The target is the arsenical resistance operon repressor ArsD from Lentisphaerota.

Target sequence: MKTLKIYDPPMCCSTGVCGPSVNSELVSFAGTVNGLKKAGINVERYNLSQQPQAFVMNPEVQRFLKEKGQQGLPIIFFNDDVAFEGRYPSRQELLDIVNIDSFPSENCKCKEGSKCCSGN

Starting nanobody, numbered sequentially along its chain: EVQLVESGGGLVQPGGSLRLSCAASGVTFSYGTMGWFRQAPGKGREFVATHSRGYVTARTNYADSVKGRFTISRDNAGNSVYLQMNSLRAEDTAVYYCLFRPVYSGRSPGKYEYWGQGTQVTVSS

All structures and outcomes here come from computation, and none has been measured in the lab.

What happens when Arg59→Glu reverses a charge in the nanobody's CDR2 loop? The arginine forms a salt bridge with the target's Asp81. The mutation is predicted to destabilize the complex, so the starting design stays. The variant cannot be placed reliably on the target, but a likely explanation is that an attraction has become a repulsion between acids.

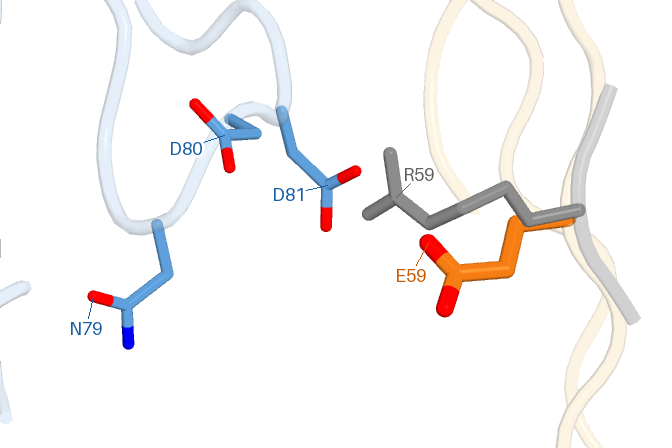
Arg59→Glu beside the target's Asn79, Asp80 and Asp81, with the old side chain in gray, the new one in orange and target residues in blue. The close-ups each come from a single predicted structure, whose polar contacts are dashed; the text follows the consensus of the predictions, so the two can differ.

How does Pro109→Gln fare in CDR3? This proline has no stable contact with ArsD. Replacing it is predicted to be harmless, but brings no gain and is not kept. The glutamine grazes the target's Arg87 and Glu93, and the nanobody shifts, picking up contacts that include a hydrogen bond from its Thr33 to the target's Asp81. Extra contacts evidently need not add up to a better design.

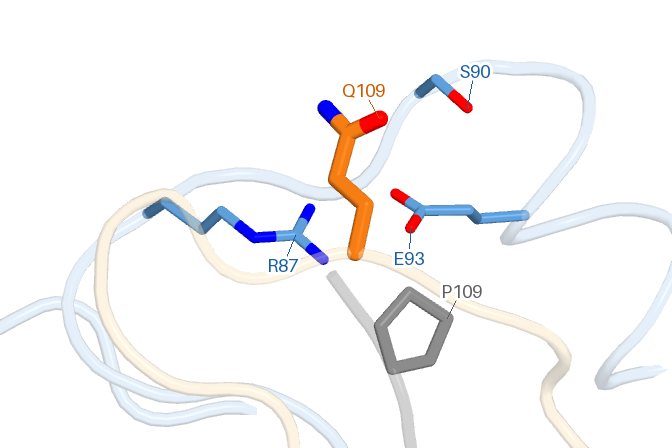
Pro109→Gln with the target's Arg87, Ser90 and Glu93.

Does it matter if Arg107→Lys exchanges one positive CDR3 residue for another? The arginine only brushes the target's Arg87. The two designs are about level by the score, and arginine stays. In the shifted pose, lysine finds no lasting partner, which suggests that neither side chain contributes much here.

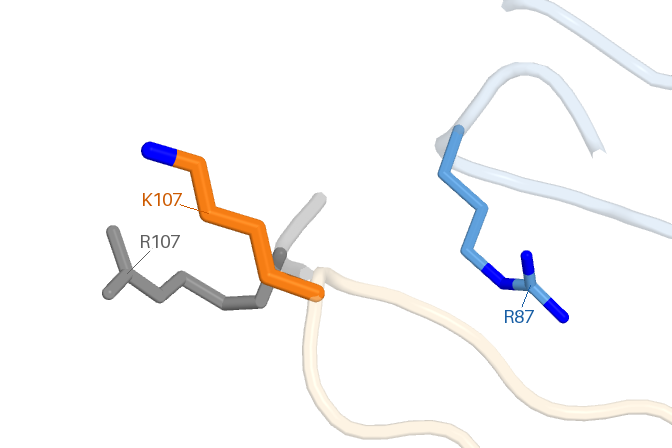
Arg107→Lys near the target's Arg87.

What about Tyr104→Val/Ser105→Gly, where CDR3 runs alongside a strand of ArsD? The tyrosine's backbone hydrogen-bonds to the backbone of the target's Ala83 and Glu85, and the serine rests against Glu85. The pair outperforms the start in silico and becomes the best design so far. As the pose adjusts, Val104 keeps the backbone bonds and adds packing against the target's Phe84, while Gly105 makes only glancing contact. Valine's branched side chain favors an extended backbone, which may suit this strand pairing, although the credit cannot be divided between the mutations.

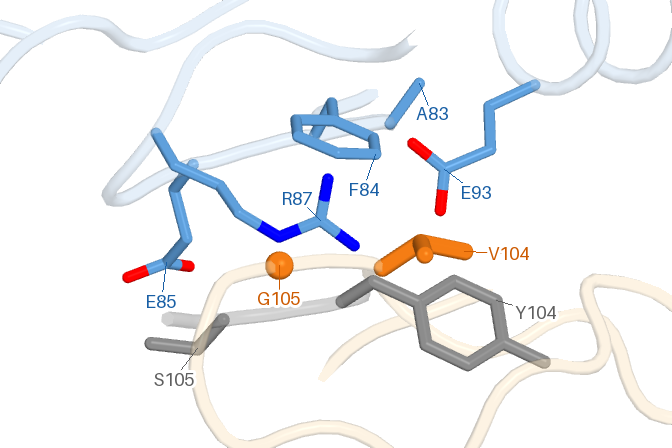
Tyr104→Val/Ser105→Gly with the target's Ala83, Phe84, Glu85 and Arg87.

What does Tyr55→Ser do to CDR2? The tyrosine lies against the target's Arg63, Phe64 and Val82, hydrogen-bonds to Glu85, and bonds to Glu60 through its backbone. Serine is inferior by the score and is dropped. It still bonds to Glu85, but the nanobody moves, and its residues 55 to 57 lose their backbone bonds to Glu60. The ring probably fills the space between the target's helix and strand and holds the loop in position.

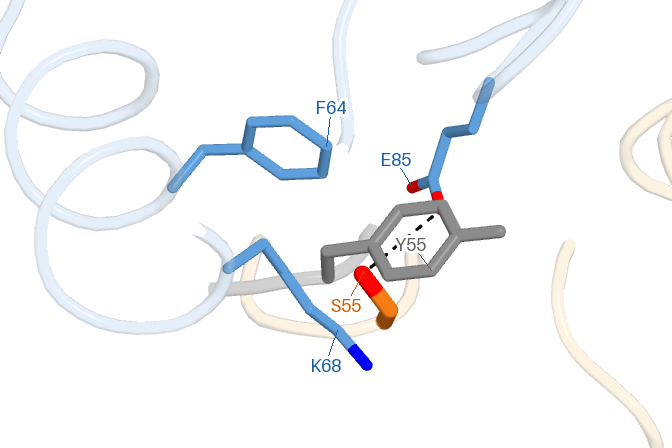
Tyr55→Ser with the target's Phe64, Lys68 and Glu85, the old binder overlaid on the new pose.

How does the complex respond to Tyr31→Asp/Ser52→Met? Tyr31 in CDR1 just reaches the target's Glu67, and Ser52 in CDR2 hydrogen-bonds to the target's Asp81. This variant underperforms badly in silico and is discarded. With no trustworthy pose to inspect, either mutation could be responsible: aspartate brings negative charge toward a glutamate, and methionine replaces a small hydrogen-bond donor with a long, greasy chain.

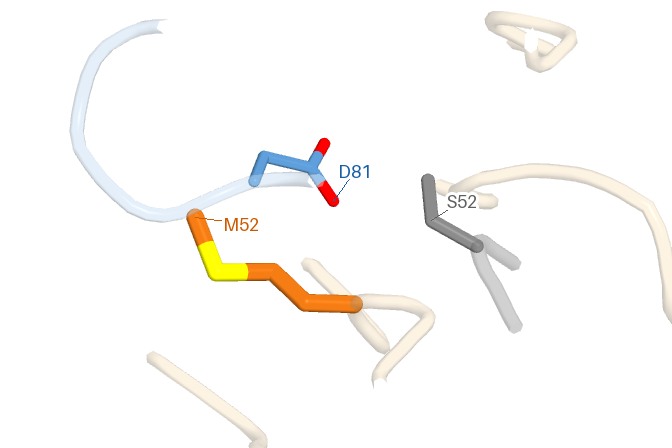
The Ser52→Met mutation beside the target's Asp81.

What comes of Tyr112→Glu, late in CDR3? The aromatic ring sits against the target's Glu93, Asp96 and Ile100. The change is predicted to be harmful, so tyrosine remains. The pose shifts, and the new carboxylate lies close to both acidic residues. Trading a broad packing surface for like-charge repulsion is the likely cost.

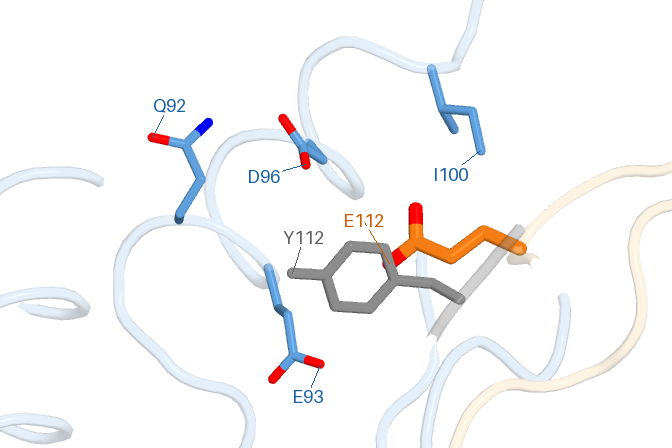
Tyr112→Glu among the target's Gln92, Glu93, Asp96 and Ile100.

What if Thr57→Val replaces a CDR2 hydroxyl with a methyl group? Threonine bonds to the target's Glu60 through both its side chain and its backbone. The predicted stability hardly changes, and the mutation is not adopted. Valine, similar in shape, gives up the side-chain bond and keeps the backbone one, so the backbone bond appears to be the more important.

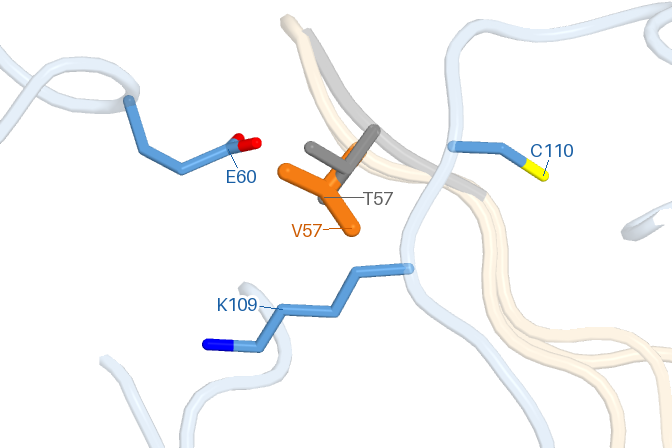
Thr57→Val with the target's Glu60, Lys109 and Cys110, the old binder overlaid on the new pose.

Where does Glu113→Asn lead? This glutamate near the end of CDR3 makes only faint contact with the target's Ile100. The mutation is predicted to stabilize the complex and joins the best design so far. Asn113 hydrogen-bonds to the backbone of the target's Asp96. In the adjusted pose, the nanobody's Arg101 also bonds to the backbone of Asp96 and Ile97, and its framework Arg45 meets the target's Phe103. Removing a negative charge plausibly lets the loop settle against this acidic helix.

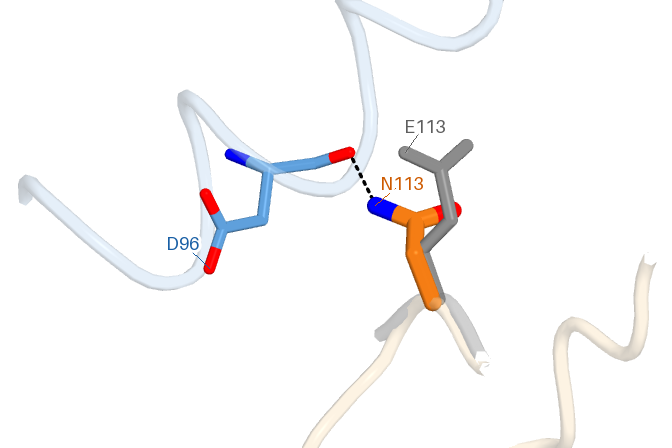
Glu113→Asn beside the target's Asp96, the old binder overlaid on the new pose.

What is the effect of Arg59→His/Pro109→Ala? Arg59 now bonds to the backbone of the target's Asn79 as well as pairing with Asp81, while Pro109 skims the target's Arg87 and Glu93. The pair underperforms in silico and is set aside. Histidine offers Asp81 a hydrogen bond but no salt bridge, and alanine has no consistent contact. Since the earlier change at 109 was neutral, suspicion falls on the shorter, mostly uncharged histidine, though this round does not isolate it.

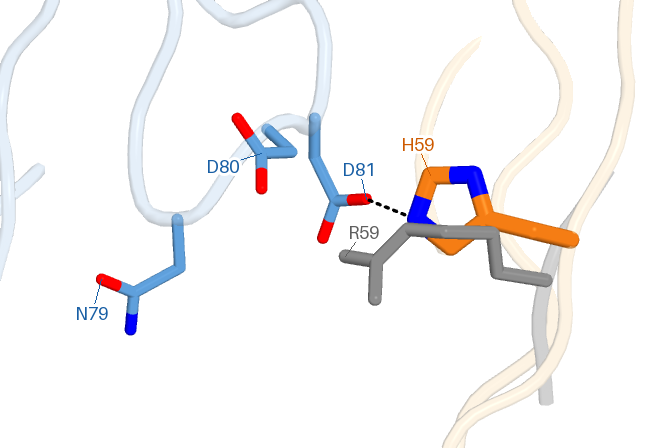
The Arg59→His mutation with the target's Asn79, Asp80 and Asp81.

How does Val56→Thr, which adds a hydroxyl to CDR2, play out? Valine nestles against the target's Glu60 and Arg63, with its backbone bonded to Glu60. By the score, threonine is inferior, and valine stays. The local contacts do not explain this, since threonine keeps them and adds a hydrogen bond to Glu60. Farther away, the nanobody's Asn113 loses its bond to the target's Asp96, which may contribute.

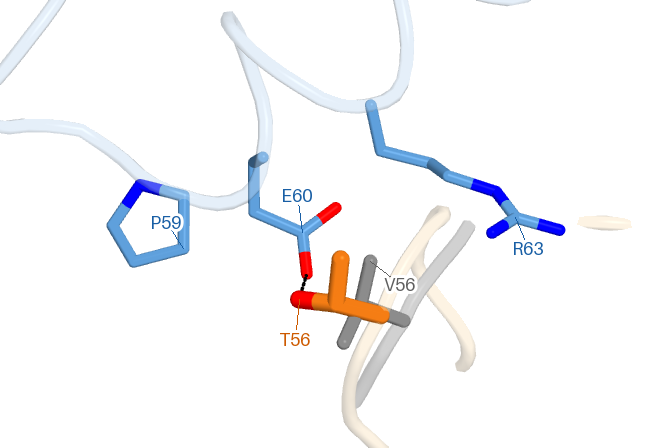
Val56→Thr against the target's Pro59, Glu60 and Arg63.

What follows from Val103→Pro/Gly106→Ala, on either side of the nanobody's Val104? Val103 leans on the target's Val82 and Glu85, and Gly106 makes a backbone-to-backbone bond with Glu85. Together the mutations are predicted to destabilize the complex, and the pair is rejected. Proline retains only the Val82 contact, alanine loses the backbone bond, and the nanobody's Arg101 loses its bonds to the target's Asp96 and Ile97. Proline's rigid ring could distort the strand pairing, but this result alone cannot assign blame.

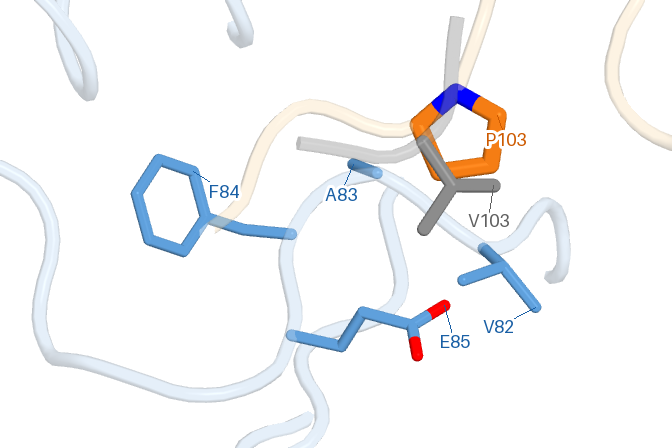
The Val103→Pro mutation along the target's Val82, Ala83, Phe84 and Glu85.

How does Ser52→Asn compare with the best design so far? The CDR2 serine both touches and hydrogen-bonds to the target's Asp81. Asparagine is predicted to be harmful and is not retained. It still touches Asp81, but the hydrogen bond is gone. A longer side chain, even a polar one, probably cannot place its donor where serine does.

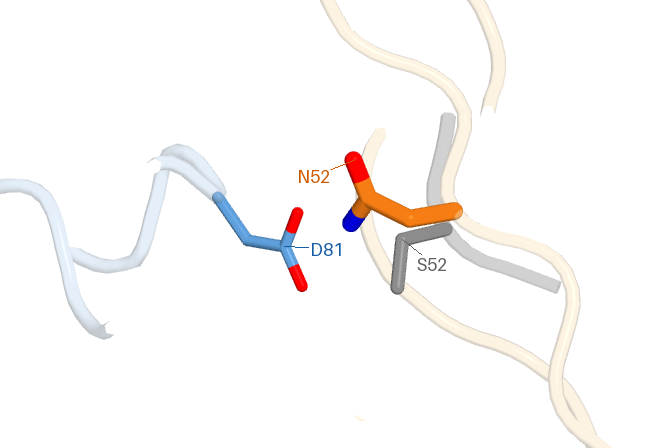
Ser52→Asn beside the target's Asp81.

What does Gly106→Ala do on its own? The glycine's contact is its backbone bond to the target's Glu85. Alanine is superior by the score and is carried forward. This time the bond survives, and the residue also fits against the target's Gly86 and Arg87, while a shift in pose lets the nanobody's Thr33 bond to the target's Asp81. The methyl group likely adds packing and steadies the loop. This points to proline, alone or in combination, as the trouble in the earlier pair.

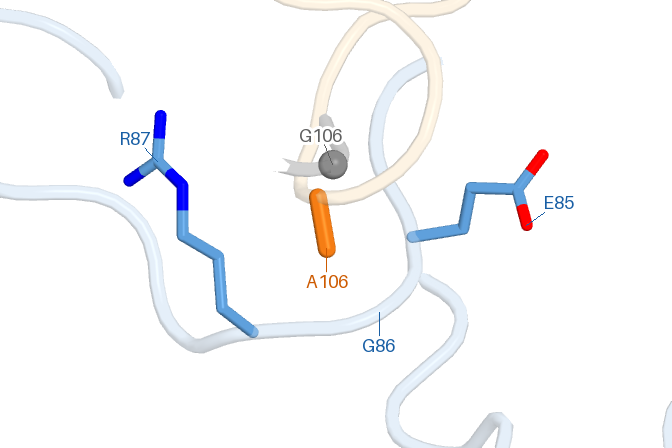
Gly106→Ala with the target's Glu85, Gly86 and Arg87.

What happens when Arg101→Trp puts an aromatic ring into CDR3? The arginine bonds to the backbone of the target's Asp96 and Ile97 and lies against Ile100. The mutation is predicted to destabilize the complex severely, so arginine stays. Tryptophan touches the same residues without the hydrogen bonds, and as the pose moves, the nanobody's Ala106 loses its backbone bond to the target's Glu85. Arginine probably suits the exposed carbonyls at the end of this helix in a way that a bulky ring cannot.

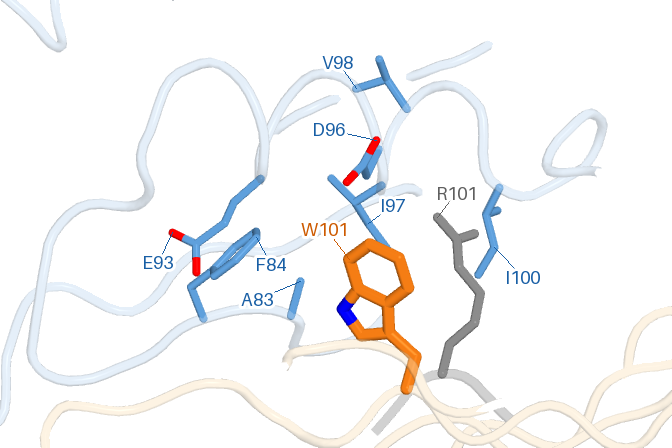
Arg101→Trp amid target residues including Asp96, Ile97 and Ile100.

How does Tyr112→Glu behave with Ala106 and Asn113 now in the nanobody? In this design, the tyrosine covers the target's Ala83, Asp96 and Ile97. The variant again underperforms in silico and is left behind. Glutamate manages some packing, but it remains close to the target's Glu93 and Asp96. The same result in two backgrounds strengthens the case for charge repulsion.

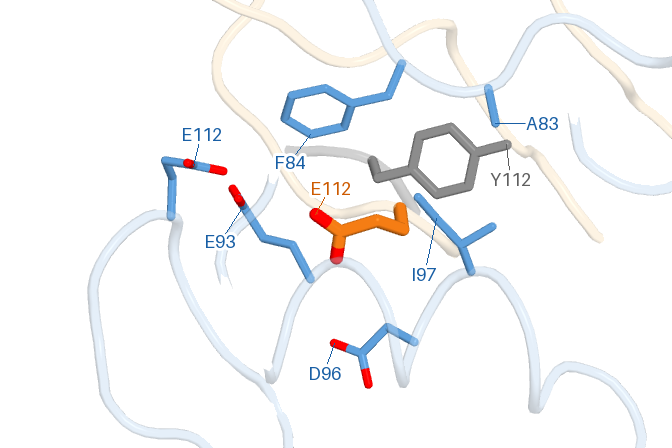
Tyr112→Glu with target residues including Ala83, Glu93, Asp96 and Ile97.

What does Tyr55→Trp/Arg101→Ala bring, enlarging one side chain and trimming another? Tyr55 contacts the target's Phe64 and Val82 and bonds to Glu60 and Glu85, while Arg101 holds the target's backbone at Asp96 and Ile97. The combination is far inferior by the score and is not kept. No dependable pose emerges, so the reasons are tentative. Alanine cannot supply arginine's side-chain bonds, and tryptophan lacks tyrosine's hydroxyl and may be too large for the site.

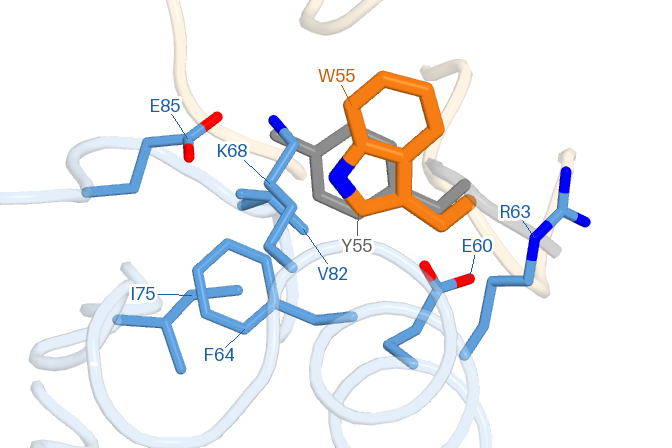
The Tyr55→Trp mutation, overlaid on the earlier design's pose, with target residues including Glu60, Phe64, Val82 and Glu85.

The best design overall carries Tyr104→Val/Ser105→Gly/Gly106→Ala/Glu113→Asn, all in CDR3. It far outperforms the starting nanobody in silico, and its interface is predicted with confidence.

Final sequence: EVQLVESGGGLVQPGGSLRLSCAASGVTFSYGTMGWFRQAPGKGREFVATHSRGYVTARTNYADSVKGRFTISRDNAGNSVYLQMNSLRAEDTAVYYCLFRPVVGARSPGKYNYWGQGTQVTVSS

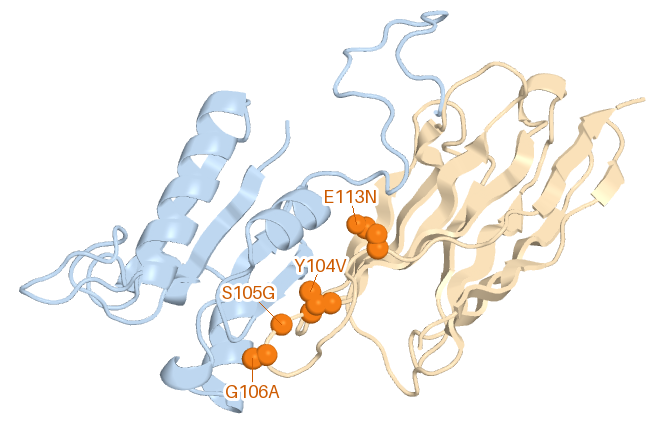
The whole final complex, with the target in pale blue, the binder in pale orange and the side chains that differ from the start as orange spheres.

For this target, the predictions favor a CDR3 that pairs backbone to backbone with ArsD's strand at Ala83 and Glu85. The preferred stretch has valines at binder positions 103 and 104, glycine at 105 and alanine at 106, although 104 and 105 were only tested together. At the target's helix around Asp96 and Ile97, they favor a binder with arginine at 101 to donate hydrogen bonds, tyrosine at 112 for packing and a neutral, polar asparagine at 113.

In CDR2, the preference is for tyrosine at 55 against the target's Phe64 and Val82, valine at 56, and a backbone from 55 to 57 that bonds to the target's Glu60. The target's Asp81 is best served by a small serine at 52 and a positive arginine at 59. Binder positions 57, 107 and 109 each tolerate the single substitution tried.

The predictions argue against acidic side chains at 59, 112 and 113, which face acidic parts of ArsD, and against larger residues at 52 and probably proline at 103. They also disfavor giving up a well-placed hydrogen bond for extra bulk, most clearly at 101.